# Mutating an antibody Fv against a Rieske domain-containing protein

Target, from a bacterial Rieske domain-containing protein: MARCEVCGNEYDKAFTVEMAGERHVFDSFECAIHAVAPRCAHCGCRVIGHGVEKDGVIFCCAHCAAQEGVEQLKDRV

Starting Fv (heavy chain H: and light chain L:, each numbered sequentially): VH: QVQLVQSGAEVKKPGASVKVSCKASGYTFTDYDIHWVRQAPGQGLEWMGYIQPKKGLAKYNEKFKGKATMTSDTSASTAYMELSSLRSDDTAVYYCARNKVHGFLFPYWGQGTTVTVSS VL: DIVMTQSPSTLSASVGDRVTITCKASQSIGIDLAWYQQKPGKAPKLLISDASALQSGVPSRFSGSGSGTEFTLTISSLQPDDFATYFCQQTDPLPLTFGQGTKLEIK

Here is the predicted structure of the unmutated complex.
């Protein structure tokens, strides 16, 4: 039994994500996404898919990248 | 153990500048951001912005653009905040805080640095 | 900017009391809310994240609830160590904003 970091539920099928040298325990992918999904550098929204990236900075879309002066992006998929 | 240790108290005259340091230990410095929060005497908490040490990228609360400059030195695991053109209403305790990964909540705080601006 | 409004500003209570502090957001923030405790001369201490998730080492007498625009911090049976100032913080979007604080005083 382990306790989810987001909702506090104790669950025998809880899983661990190791990220940036720290362990995070979740009971669902929804909770995991809420907690550890990357954030768009412009709007701050959670990036669930691949987003777009320039020099390691993640944006949710080309529009948000352009708002920060970043052009000529492509999907890293 | 994650620890943030800030530089000591400062007393400044109006028009001067001050640079507050925040030395981090107990984690990989470039994996997390350092945020700055101020607390004027007897007042609440005010978020000022943050620095992403990995890219040297700062994001500011609009209220503090032009007042604060946030930087970092990854070789020293240290974040800095410089306040320019100090005024008496810049008198406050200034905290650095480390976020959770990809989050905007603060499990770790420095001890605070008191900056007093008086003529 | 999202305005976070706490009530009451000051609360007097006795050891053993149940107390509730309310935080209201000026627009919906889902569960993106944290609670902090601050004692005089000390940095804030994170108590609760995501509206209701108790941080490690925080006593179980603390609980949080709410979603959207209205949130509560409840202390079920006050202890002497609980007399402090409490702040809520919205954690998304930027700029991050805090409530003005609630000072919990011994009666």
């Amino acid at each position: 039994m382990a306790r989810c970091e987001v909702c506090g539920n104790e669950y025998d099928k809880a899983f661990t994500v190791e990220m940036a040298g720290e362990r995070h325990v979740f009971d669902s992918f929804e909770c995991a996404i809420h907690a550890v999904a990357p954030r768009c550098a412009h709007c701050g929204c959670r990036v669930i898919g691949h987003g777009v990236e320039k020099d390691g900075v993640i944006f949710c879309c080309a529009h948000c990248a352009a708002q920060e002066g970043v052009e000529q992006l492509k999907d890293r998929v | 153990q994650v620890q943030l240790v800030q530089s000591g108290a400062e007393v400044k005259k109006p028009g001067a500048s001050v640079k507050v340091s925040c030395k981090a230990s107990g984690y990989t410095f470039t994996d997390y951001d350092i945020h700055w929060v101020r607390q004027a005497p007897g007042q609440g908490l005010e978020w000022m912005g943050y620095i992403q040490p990995k890219k040297g990228l700062a994001k500011y609360n609009e209220k503090f653009k032009g007042k604060a400059t946030m930087t970092s030195d990854t070789s020293a695991s240290t974040a800095y905040m410089e306040l320019s053109s100090l005024r008496s209403d810049d008198t406050a305790v200034y905290y650095c805080a480390r976020n959770k990964v990809h989050g905007f909540l603060f499990p770790y705080w420095g001890q605070g640095t008191t900056v007093t601006v008086s003529s | 900017d999202i305005v976070m409004t706490q009530s009451p500003s000051t609360l007097s209570a006795s050891v053993g009391d149940r107390v509730t502090i309310t935080c209201k957001a000026s627009q919906s923030i889902g569960i993106d809310l944290a609670w902090y405790q601050q004692k005089p001369g000390k940095a804030p201490k994170l108590l609760i994240s995501d509206a209701s998730a108790l941080q490690s080492g925080v006593p179980s007498r603390f609980s949080g609830s709410g979603s959207g625009t209205e949130f509560t911090l409840t202390i079920s049976s006050l202890q002497p160590d609980d007399f402090a100032t409490y702040f809520c913080q919205q954690t998304d979007p930027l700029p991050l904003t805090f409530g003005q604080g609630t000072k919990l005083e011994i009666k």

All structures and changes in binding were computed, not measured.

## Round 1: H:H102F

As far as binding the target went, H:H102F was predicted to be detrimental. The CDR-H3 histidine had rested against target V36, A37 and P38 and hydrogen-bonded to the V36 backbone. The variant could not be placed reliably, but phenylalanine's inability to form that bond may explain the loss. Histidine stayed.

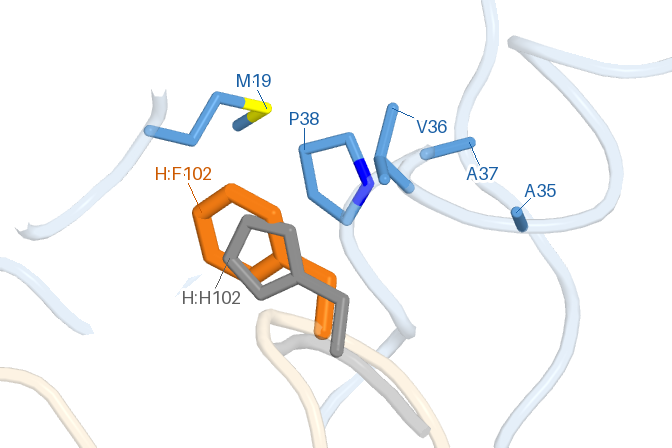
H:H102F, with the old side chain in gray, the new in orange and target M19 and A35 to P38 in blue. In every panel, a dashed line is a polar contact in that particular model; some don't hold up in repeat predictions, and the text doesn't count them.

## Round 2: L:I31A and L:D32R

Once L:I31A and L:D32R were made, the binder was expected to grip far more loosely than the working design. In CDR-L1, L:I31 had touched target H34, while L:D32 hydrogen-bonded to H34 and formed a salt bridge with target R46. No dependable pose emerged, so charge repulsion and lost packing were only possible causes. Both mutations were dropped.

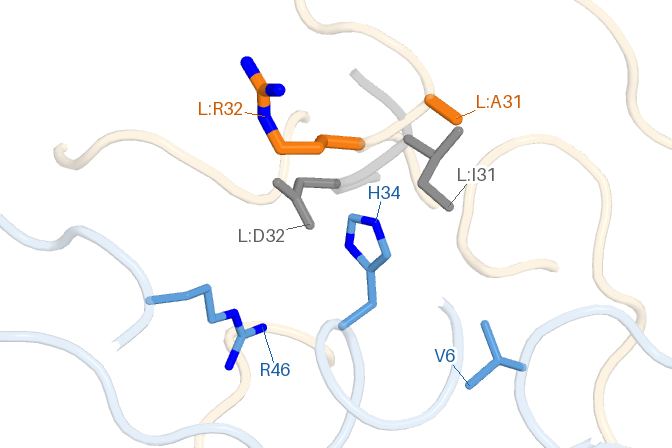
L:I31A and L:D32R with target V6, H34 and R46.

## Round 3: H:K59R

The H:K59R variant showed essentially unchanged binding in the prediction. This CDR-H2 position exchanged a salt bridge with target E68 for packing on target H42 and hydrogen bonds to the A41 and H42 backbone. The trade apparently balanced, and lysine remained.

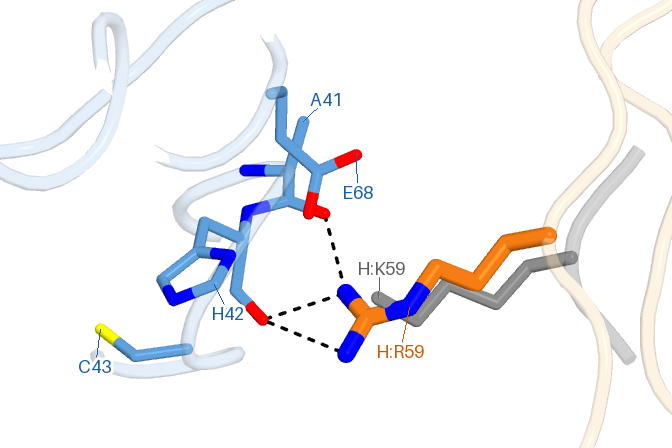
H:K59R with target A41, H42 and E68.

## Round 4: H:D31I and H:R98Y

In the variant with H:D31I and H:R98Y, predicted recognition was far poorer than in the working design. H:D31 in CDR-H1 had contacted target A20, and H:R98 in CDR-H3 had paired with target E22. Losing that salt bridge was a plausible cause, but the pose was uncertain and neither mutation was tested alone. Neither was kept.

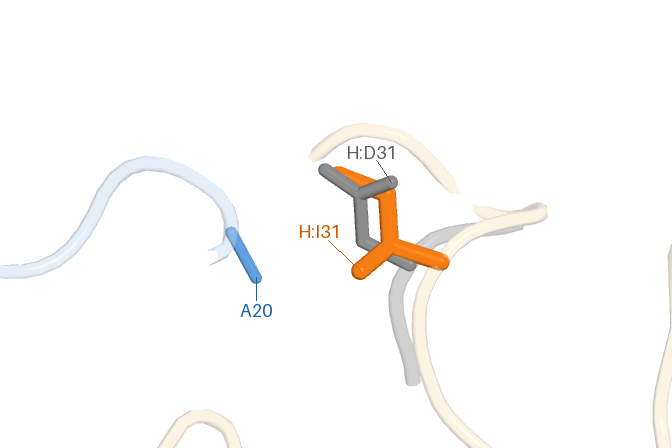
H:D31I beside target A20, with the variant laid onto the earlier design's pose.

## Round 5: L:D32S

With L:D32S, the binder was predicted to rank below the working design. Its placement was unresolved, but serine lacks the charge that had paired aspartate with target R46 and might not reach target H34. Aspartate was retained.

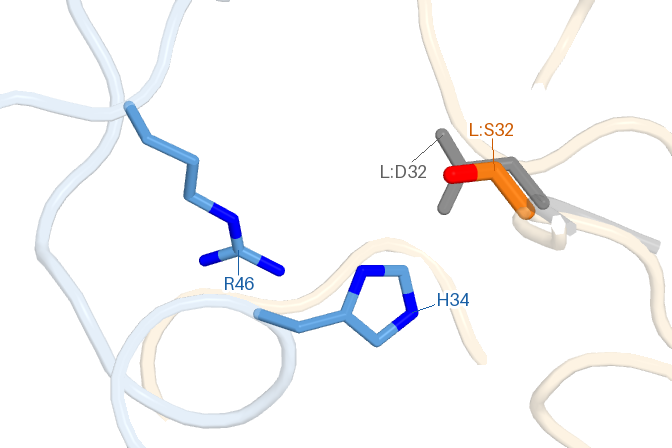
L:D32S with target H34 and R46.

## Round 6: L:P93L

For binding to the target, L:P93L was computed to be beneficial. The CDR-L3 proline had made no lasting contact, whereas leucine reached target C45, probably burying more nonpolar surface. Elsewhere, the salt bridge with target R39 passed from L:D92 to L:D32, H:K59 engaged target H42, and L:A53 left target V6. The mutation entered the working design.

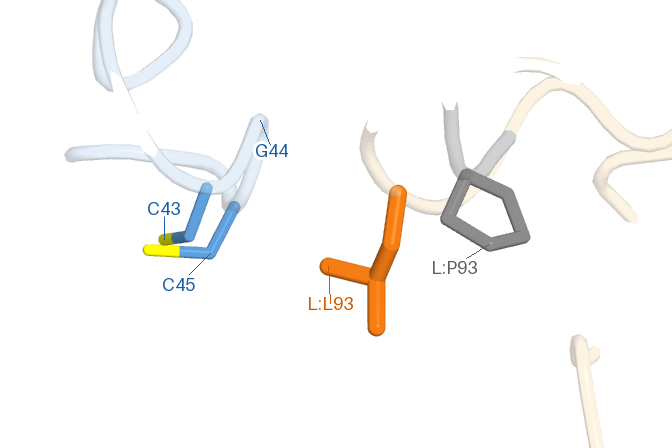
L:P93L with target C43, G44 and C45.

## Round 7: H:K55H and H:H102N

As far as predicted binding went, H:K55H with H:H102N was beneficial. In the working design, both old residues had only packed against the target. H:H55 in CDR-H2 stayed against target G56 and V57 and added hydrogen bonds to the D55 and G56 backbone. H:N102 lost target M19, kept V36 to P38 and hydrogen-bonded to the V36 backbone. Satisfying backbone polar groups may have helped at either site, and both mutations were carried forward.

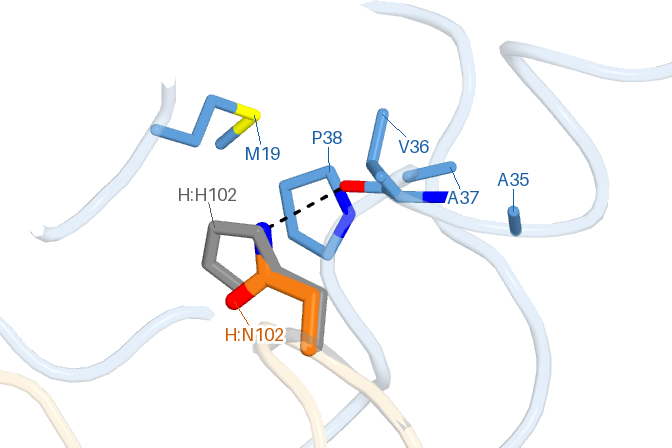
H:H102N with target M19 and A35 to P38.

## Round 8: L:D50Q

Once L:D50Q was made, the modelled grip was looser than the working design's. In CDR-L2, glutamine still touched target V6 and H34 but lacked aspartate's hydrogen bond to H34. The shorter, acidic side chain seemed the better partner and was kept.

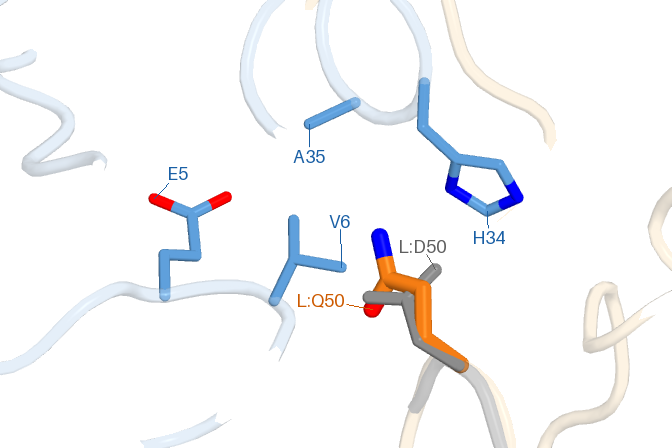
L:D50Q with target V6 and H34.

## Round 9: L:I31N

The L:I31N variant showed about the same predicted binding. A hydrogen bond to target H34 replaced packing against it, suggesting that either kind of contact served here. The working design kept isoleucine.

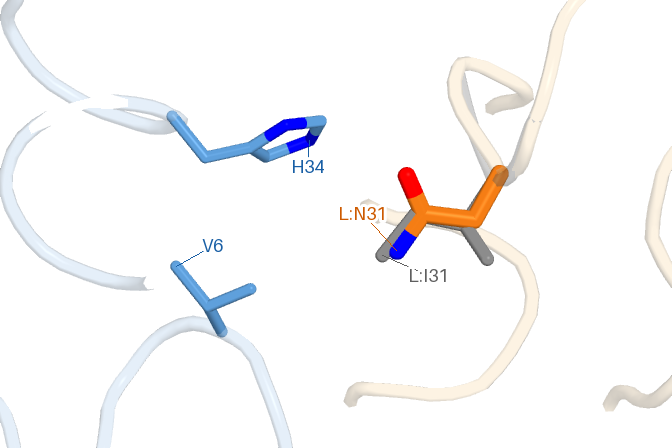
L:I31N with target V6 and H34.

## Round 10: H:V101L and H:N102V

In the variant with H:V101L and H:N102V, computed recognition was poorer than in the working design. Leucine preserved contact with target M19, H24 and V36 and added A35. H:V102 touched only V36, giving up the backbone hydrogen bond and the packing on A37 and P38. As in round 1, a nonpolar residue at this position may have been the problem, although leucine's share was unknown. The pair was discarded.

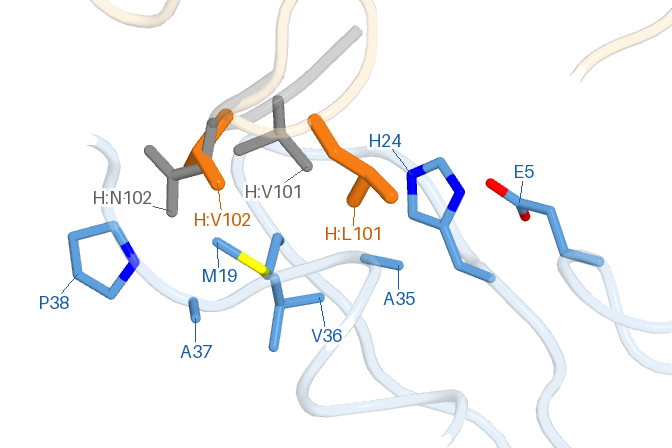
H:V101L and H:N102V with target M19, H24 and A35 to P38.

## Round 11: L:D92N

With L:D92N, the binder was expected to rank alongside the working design. Both residues hydrogen-bonded to target R39 through their own backbone. The side-chain salt bridge had gone in round 6, which may explain why the charge mattered little. The mutation was not adopted.

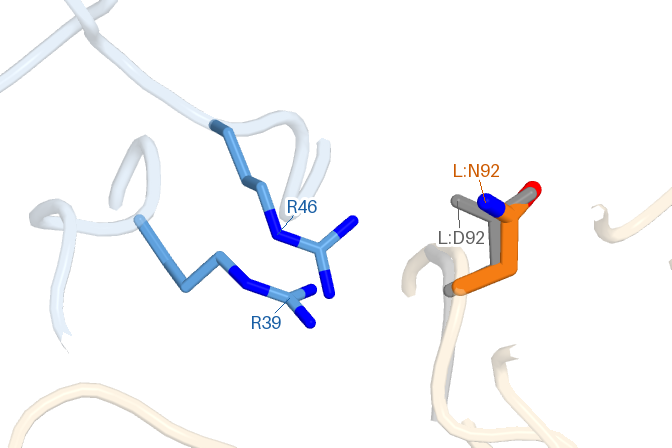
L:D92N with target R39 and R46.

## Round 12: H:K100G

For binding to the target, H:K100G was predicted to be detrimental. The salt bridge with target E5 vanished, and nearby H:N102 lost its hold on target V36 and A37. New hydrogen bonds, from H:N102 to target R39 and H:Y50 to target A41, evidently did not compensate. Glycine may also have loosened CDR-H3. Lysine stayed.

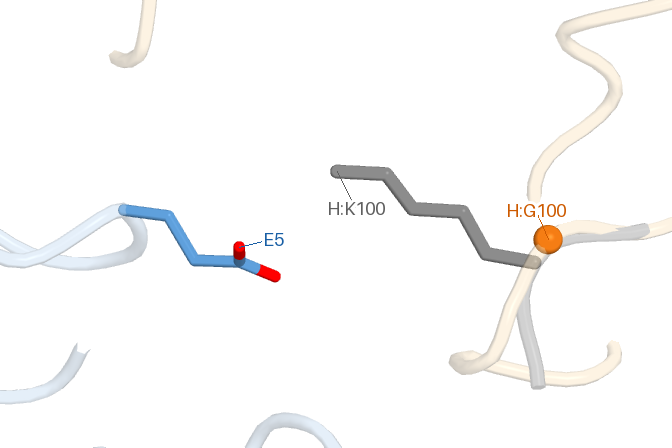
H:K100G with target E5.

## Round 13: H:F104W

As far as modelled binding went, H:F104W was neutral. Either CDR-H3 ring lay against target R39 and G44, and tryptophan also hydrogen-bonded to the G44 backbone. H:V101 lost contact with target V36, perhaps offsetting this and other gains. Phenylalanine remained.

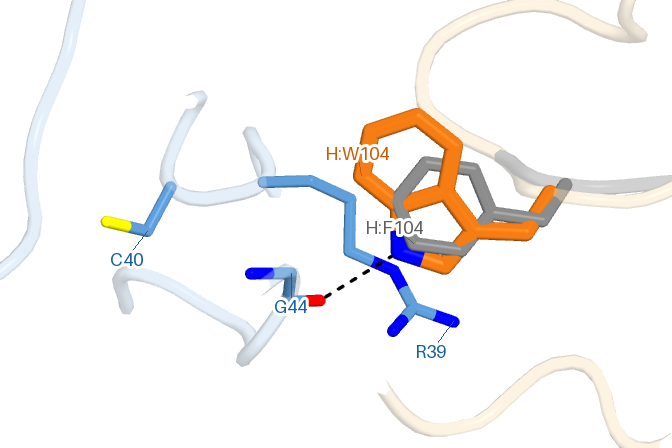
H:F104W with target R39, C40 and G44.

## Round 14: H:L57F and H:K59H

Once H:L57F and H:K59H were made, the binder was expected to grip more tightly than the working design. In CDR-H2, leucine had touched target V57 and Q72, whereas phenylalanine lay against target A41, V57, F59 and E68. H:H59 kept lysine's packing on target H42 and the bond to its backbone, but lost the bond to its side chain and met E68 with a hydrogen bond instead of a salt bridge. H:Y50 gained a hydrogen bond to the A41 backbone. Broader aromatic packing plausibly contributed, but the gain belonged to the pair, and both were kept.

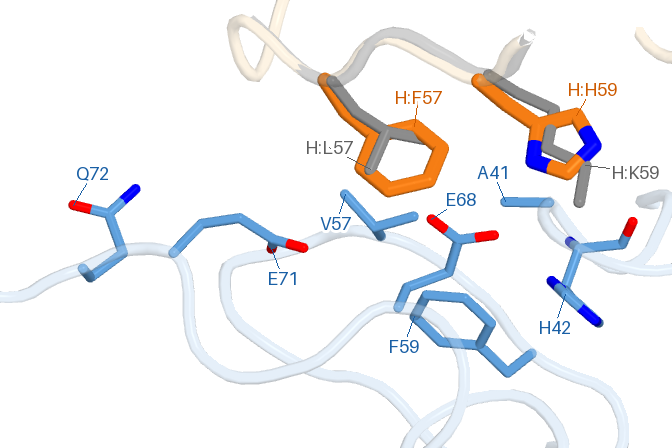
H:L57F and H:K59H with target A41, H42, V57, F59 and E68.

## Round 15: L:D32Y and L:T91R

The variant with L:D32Y and L:T91R showed far poorer predicted binding. Tyrosine packed against and hydrogen-bonded to target H34 and R46, but aspartate's salt bridges with target R39 and R46 were gone. L:R91 in CDR-L3 bonded to the H34 backbone while bringing positive charge close to R39. L:D92 picked up R46, and L:D50 lost its bond to H34. Poorer charge matching probably outweighed the new contacts, and the pair was rejected.

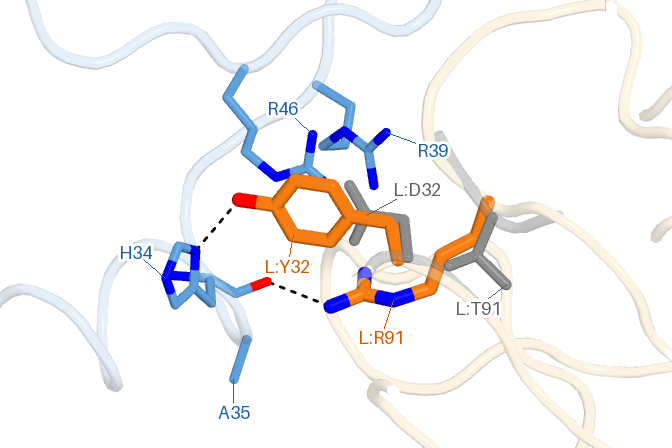
L:D32Y and L:T91R with target H34, R39 and R46.

## What the target wants from a binder

The best design came from round 14 and carried L:P93L, H:K55H, H:H102N, H:L57F and H:K59H. It was predicted to bind far better than the start, with a confidently modelled interface.

Final Fv: VH: QVQLVQSGAEVKKPGASVKVSCKASGYTFTDYDIHWVRQAPGQGLEWMGYIQPKHGFAHYNEKFKGKATMTSDTSASTAYMELSSLRSDDTAVYYCARNKVNGFLFPYWGQGTTVTVSS VL: DIVMTQSPSTLSASVGDRVTITCKASQSIGIDLAWYQQKPGKAPKLLISDASALQSGVPSRFSGSGSGTEFTLTISSLQPDDFATYFCQQTDLLPLTFGQGTKLEIK

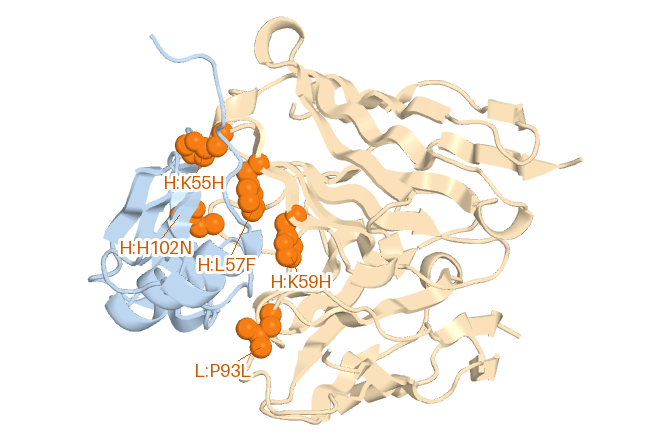
The final complex, with the target pale blue, the binder pale orange and side chains that differ from the start as orange spheres.

The predictions favored complementary charges: basic H:R98 and H:K100 facing target E22 and E5, and acidic L:D32 facing target R39 and R46, with L:D50 bonded to target H34. They also favored designs with polar side chains at H:55, H:59 and H:102 that bonded to the target backbone, leucine at L:93 against target C45, and aromatic rings at H:57 and H:104. Several of these preferences rested on paired mutations.

L:31 and L:92 tolerated asparagine. The changes to avoid, by these predictions, were nonpolar residues at H:102, loss of the charged side chains at H:100, L:32 or L:50, and probably loss of H:R98 or added positive charge near target R39 and R46.